The starting design is a 126-residue nanobody that sits mainly by its CDR3 loop against the target, a Rhizobiaceae sequence from a D-serine deaminase-like pyridoxal phosphate-dependent protein. All structures and binding outcomes here are predicted, not measured.

Target: MTRKRELSSPTPAETFVPAVSFTGYPDGKTPVQFIAGVESAPVSAEFAQLMREKGLVSTPEGDL

Starting nanobody: QVQLQESGGGLVQAGGSLRLSCAASERISSNYAMGWFRQGPGKEREFAAAIRWSDGITYYADSVKGRFTISRDNDKNTVYLQMNSLKPDDTAVYYCAADKNGGKGFVYHERTFDYWGQGTQVTVSS

A model of the two together, with the target as the first chain:
Amino acid sequence: MTRKRELSSPTPAETFVPAVSFTGYPDGKTPVQFIAGVESAPVSAEFAQLMREKGLVSTPEGDL
Amino acid sequence: QVQLQESGGGLVQAGGSLRLSCAASERISSNYAMGWFRQGPGKEREFAAAIRWSDGITYYADSVKGRFTISRDNDKNTVYLQMNSLKPDDTAVYYCAADKNGGKGFVYHERTFDYWGQGTQVTVSS
Repeated sequence: MTRKRELSSPTPAETFVPAVSFTGYPDGKTPVQFIAGVESAPVSAEFAQLMREKGLVSTPEGDL
Repeated sequence: QVQLQESGGGLVQAGGSLRLSCAASERISSNYAMGWFRQGPGKEREFAAAIRWSDGITYYADSVKGRFTISRDNDKNTVYLQMNSLKPDDTAVYYCAADKNGGKGFVYHERTFDYWGQGTQVTVSS
């Protein structure tokens, strides 16, 4: 926990493949459409991690 | 263990207005968002509006933007949805929902909300 915030703070560096299409707000206010099966634009690690935790990301390593 | 109770649904003519209320059973902390989803006949449940609890920033689906206004009363742990210029396509069961990770403002999706109300019917006649 202690260093995770520092890693996500400076720049978008991560992509993911959405499991479903949805609207997200990577900066907390501007809507961005994420398309199922289409690799996203770069986003913060914090954003991508929440999408994974909430089941919005395709699981590249399988469902185990 | 948040329980949510909606009220204010009913029948209204097209062009009319309704105000929905949703009371939470306990105080909502700043890391939450609260919002409204709706499910029309034969359709999947879709996002309508959300409000971030820490600062009151609001989010709207394109289909309701400019017609619906979400607001809150912190002291009453209550969120409101003012619905104006109603159309028959707004006919749906409206669900109040709470997202305990919604304070970051990153996403407001059916899969991300943790607590749900029973729903209140809104019917807009032509």

Numbering is sequential along each chain, and all mutations are in the nanobody. In CDR3, Phe106 lies against target Pro26 and the helix bearing Glu46, Phe47 and Leu50, while Val107 meets target Phe22, Met51 and Leu56. Binder Asp99, Asn101, Thr112 and Asp114 surround target Lys54, and binder Lys104 pairs with target Glu46. From CDR2, Tyr59 rests on target Tyr25.

The first candidate changes Phe106 to Tyr. Besides covering the helix, the phenylalanine makes a backbone hydrogen bond with target Tyr25. Once the tyrosine is in the sequence, predicted affinity is about unchanged, and the starting design remains the current lead. The old contacts persist, and an added hydrogen bond to target Glu46 brings no evident gain, perhaps because water competes for it.

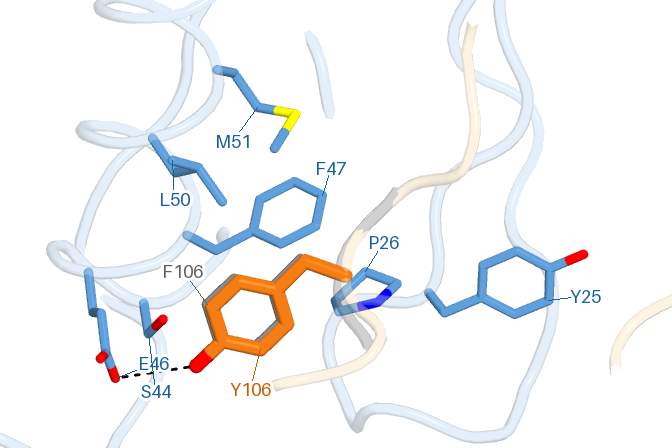
Phe106 to Tyr, with the old side chain gray, the new one orange, and target residues including Glu46, Phe47 and Leu50 blue. The close-ups each come from a single predicted structure, whose polar contacts are dashed; the text counts only contacts that most of the models share.

Next come Phe106 to Ser, Thr112 to Tyr and Asp114 to Gln, replacing the ring on the helix and two partners of target Lys54. The model expects binding to fall sharply. No reliable pose emerges. Losing both nonpolar cover and a salt bridge could explain this, though the effects cannot be separated.

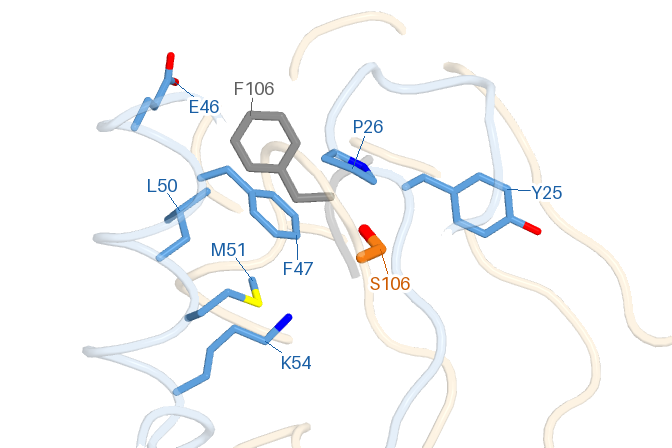
Phe106 to Ser near target Pro26, Phe47 and Leu50.

Thr112 to Ala trims a residue that rests on target Lys54 and hydrogen-bonds to it through the backbone. Against the current lead, the predicted hold is looser. Alanine keeps both interactions, but binder Lys104 loses its salt bridge and Phe106 leaves target Pro26 and Glu46. New contacts with target Val20, Thr23 and Tyr25 apparently do not compensate.

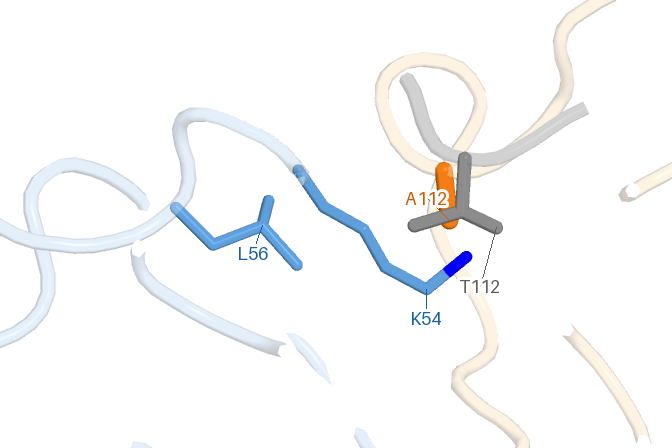
Thr112 to Ala beside target Lys54 and Leu56.

Another candidate combines Tyr59 to Leu, Asn101 to Phe and Gly105 to Thr. The tyrosine contacts target Tyr25 and Gly28, the glycine grazes the same pair, and the asparagine hydrogen-bonds to target Lys54. With these in place, predicted affinity is much lower. The model cannot place the nanobody with confidence, possibly because two hydrogen-bonding side chains have become nonpolar.

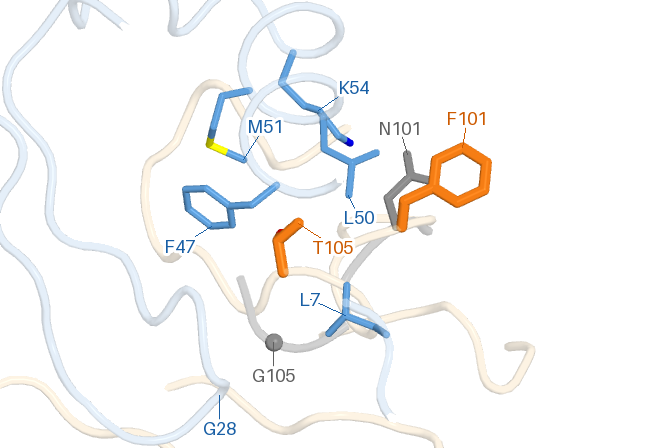
Gly105 to Thr and Asn101 to Phe, with target Gly28, Leu50 and Lys54.

Tyr59 to Phe, Phe106 to Val and Arg111 to Ile alter the ring on the helix and the residues bonded to the target backbone at Gly28 and Gly55. Binding is expected to drop steeply. The pose is uncertain, but the new side chains cannot make those hydrogen bonds, and valine probably covers less of the helix.

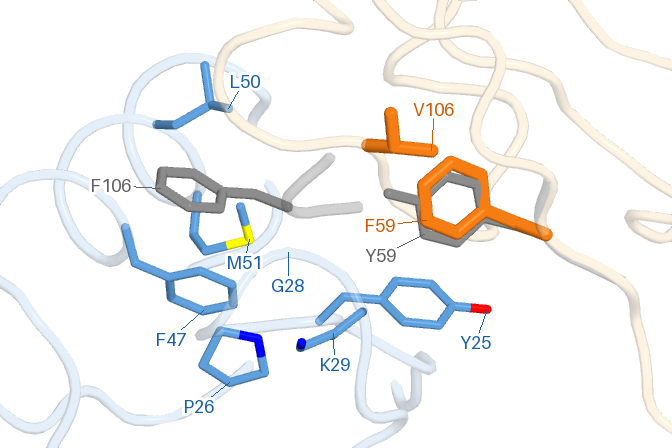
Phe106 to Val and Tyr59 to Phe, laid onto the earlier design's pose, with target Tyr25, Gly28 and Phe47.

Phe106 to Leu changes only the ring that spans target Pro26, Glu46, Phe47 and Leu50. The modelled grip is weaker than the current lead's. Leucine keeps the backbone bond but reaches only Phe47 and Leu50 of that patch, and binder Thr112 loses its bond to target Lys54. Since tyrosine is tolerated here, the patch seems to prefer a broad aromatic face.

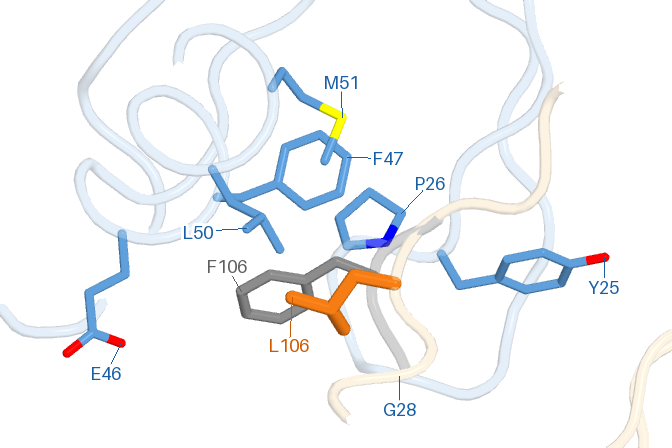
Phe106 to Leu with target Pro26, Glu46, Phe47 and Leu50.

Tyr59 to Leu, Asn101 to Trp and Arg111 to Phe replace side chains that hydrogen-bond to target Gly28, Lys54 and Gly55, respectively. Once they are in, computed affinity is far lower. There is no dependable pose to inspect, although hydrophobic side chains may be poor substitutes at these polar contacts.

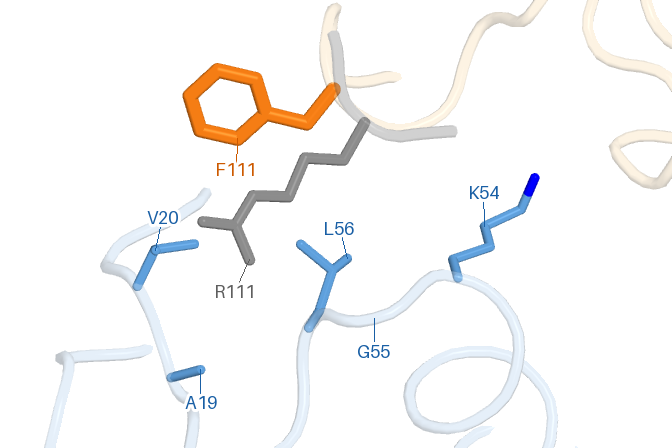
Arg111 to Phe near target Val20, Gly55 and Leu56.

Val107 to Leu lengthens the side chain tucked against target Phe22, Met51 and Leu56. The model expects a large fall in binding. It finds no convincing arrangement for the complex. Both residues are hydrophobic, so the likely issue is fit: this spot may need valine's compact, branched shape.

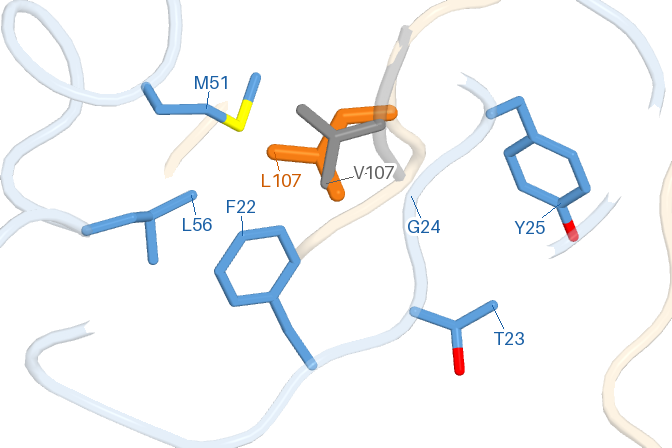
Val107 to Leu with target Phe22, Met51 and Leu56.

Gly105 to Phe, Arg111 to Lys and Thr112 to Ala come together. The glycine only brushes target Tyr25 and Gly28, the arginine contacts target Gly55 and Leu56, and the threonine meets target Lys54. The predicted hold is firmer, and this candidate becomes the current lead. Phe105 now covers target Pro26, Glu46, Phe47 and Leu50, while binder Phe106 moves onto target Tyr25. Binder Tyr108 gains a backbone bond with target Thr23, and His109 reaches target Val20. Lys111 stays on target Leu56, and Ala112 keeps its backbone bond. The second ring plausibly extends the packing, but no candidate isolates it.

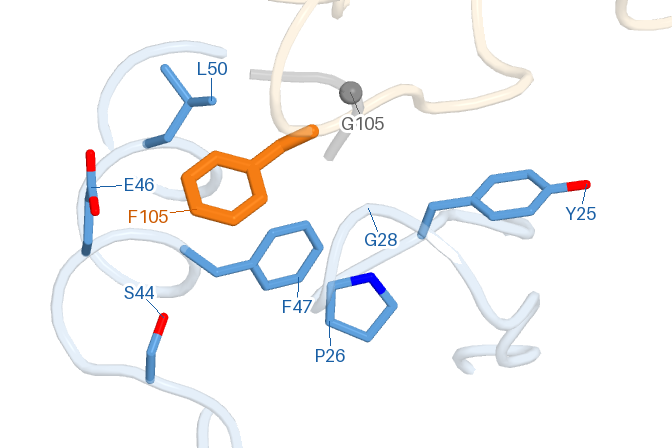
Gly105 to Phe with target Pro26, Glu46, Phe47 and Leu50.

On this background, Phe105 to Leu, Lys111 to Glu and Ala112 to Thr change the contacts with the target's helix patch, Leu56 and Lys54. With all three present, predicted affinity is much lower. No trustworthy pose results, so the lost ring and the reversed charge remain only suspects.

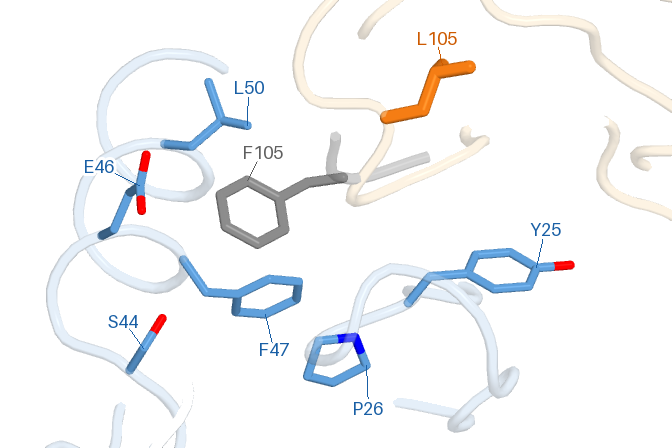
Phe105 to Leu near target Pro26, Phe47 and Leu50.

Tyr108 to Glu replaces a residue that lies against target Thr23 and Tyr25 and hydrogen-bonds to both. The model expects binding to rise, and the mutation joins the current lead. Glutamate preserves those contacts, so a ring appears unnecessary here. Binder Tyr59 regains a bond to target Gly28 while Asp99 loses its bridge to target Lys54, an exchange that does not clearly explain the gain.

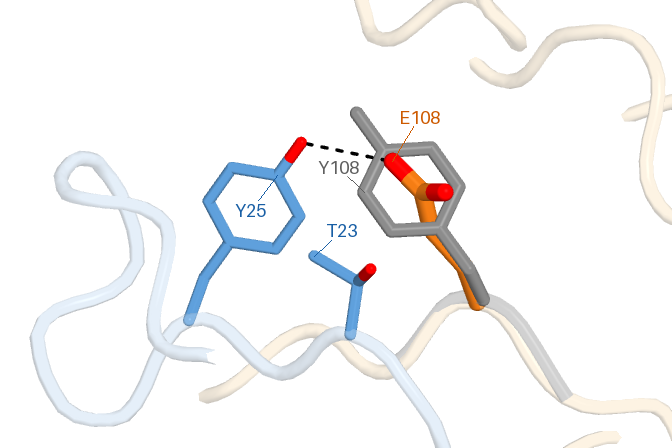
Tyr108 to Glu beside target Thr23 and Tyr25.

Ile57 to Phe enlarges a CDR2 residue with no consistent target contact. The modelled hold is about as firm as before, and the current lead stays. The ring reaches target Lys29 and binder Asp99 recovers its salt bridge, but packing on a flexible lysine at the rim probably adds little.

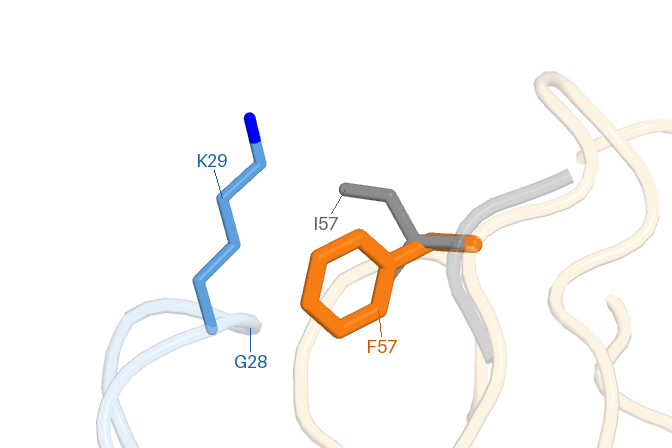
Ile57 to Phe beside target Gly28 and Lys29.

Asn101 to Ile, Phe106 to Pro and Glu108 to Asp affect residues touching target Leu50, Tyr25, and both Thr23 and Tyr25, respectively. Once they are introduced, computed affinity is far lower. Ile101 meets target Lys54 and Pro106 stays on target Tyr25, while Asp108 contacts only target Thr23. Binder Asp114 also loses its salt bridge. Aspartate's shorter reach or proline's rigidity may contribute.

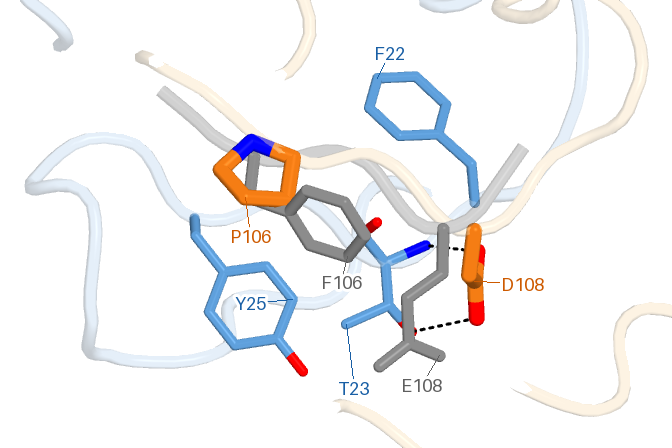
Glu108 to Asp and Phe106 to Pro, with target Phe22, Thr23 and Tyr25.

The next set is His109 to Arg, Lys111 to Tyr and Asp114 to Trp. The histidine sits on target Val20, Phe22 and Leu56, the lysine meets target Gly55 and Leu56, and the aspartate pairs with target Lys54. Binding is predicted to fall heavily. The model settles on no clear pose, perhaps because the larger side chains crowd this edge.

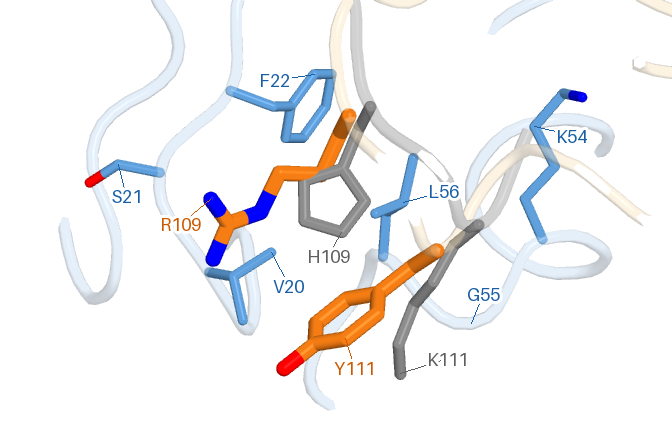
His109 to Arg and Lys111 to Tyr, with target Val20, Phe22, Gly55 and Leu56.

Glu108 to Arg reverses the charge beside target Thr23 and Tyr25. Compared with the current lead, the predicted hold is far looser. Arginine keeps the hydrogen bonds but no longer packs against that tyrosine. Both tyrosine and glutamate at this position supply that packing, which suggests it matters, although charge may also play a part.

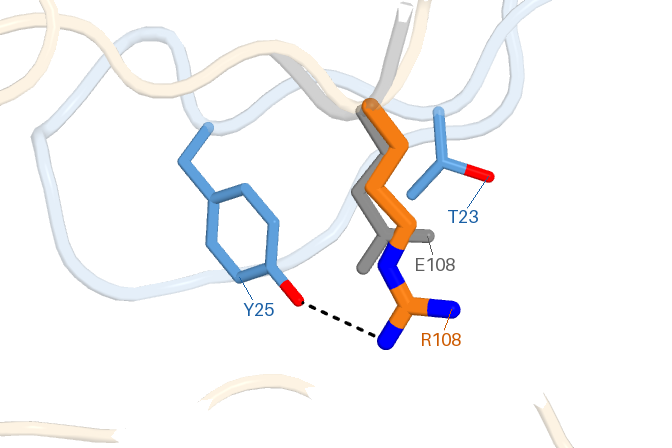
Glu108 to Arg beside target Thr23 and Tyr25.

Gly102 to Ala adds a methyl group at a CDR3 position with no lasting target contact. With alanine there, predicted affinity is higher, making this the current lead. Ala102 only grazes target Leu50. Target Lys54 regains binder Asp99 and bonds to the Asn101 backbone, but loses binder Asp114. The benefit may be indirect, with alanine restricting the loop's flexibility.

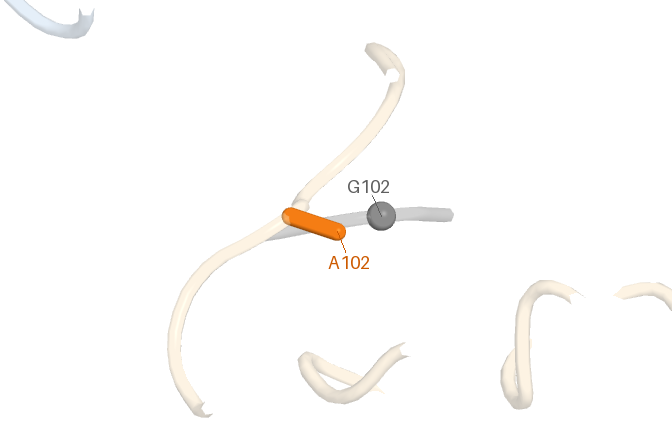
Gly102 to Ala, with no target residue close enough to draw.

Arg52 to Phe changes a CDR2 residue in faint contact with target Gly28. The model expects binding to fall sharply. Phenylalanine finds no stable partner on the target, and the contacts do not account for so large a loss.

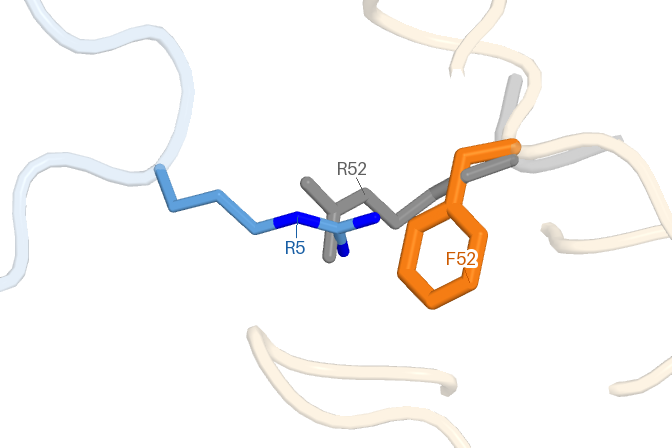
Arg52 to Phe, with the old binder laid onto the new pose and target Arg5 drawn.

The best design carries Gly102 to Ala, Gly105 to Phe, Tyr108 to Glu, Arg111 to Lys and Thr112 to Ala. Its interface is confidently modelled, and its predicted binding is far better than that of the starting design.

Final nanobody: QVQLQESGGGLVQAGGSLRLSCAASERISSNYAMGWFRQGPGKEREFAAAIRWSDGITYYADSVKGRFTISRDNDKNTVYLQMNSLKPDDTAVYYCAADKNAGKFFVEHEKAFDYWGQGTQVTVSS

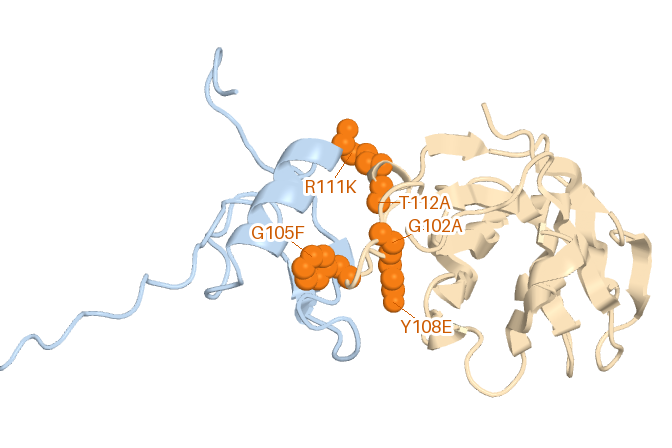
The final complex, with the target pale blue, the binder pale orange, and side chains that differ from the start as orange spheres.

For this target, the predictions favor an interface carried by binder positions 105 to 109. They favor an aromatic ring at 105 over target Pro26 and the helix, another at 106 against target Tyr25, and a compact valine at 107 against target Phe22 and Met51. Glutamate is the preferred residue tried at 108, where the backbone pairs with target Thr23, and His109 covers target Val20, Phe22 and Leu56. Around this core, the favored design has alanine at 102, keeps Arg52 and Tyr59, and offers target Lys54 an acidic partner and backbone hydrogen bonds. The predictions argue against leucine at 107, arginine at 108, phenylalanine at 52 and an aliphatic replacement for the ring on the helix. They also disfavor swapping several polar contacts for hydrophobic side chains at once, though that evidence does not single out a position.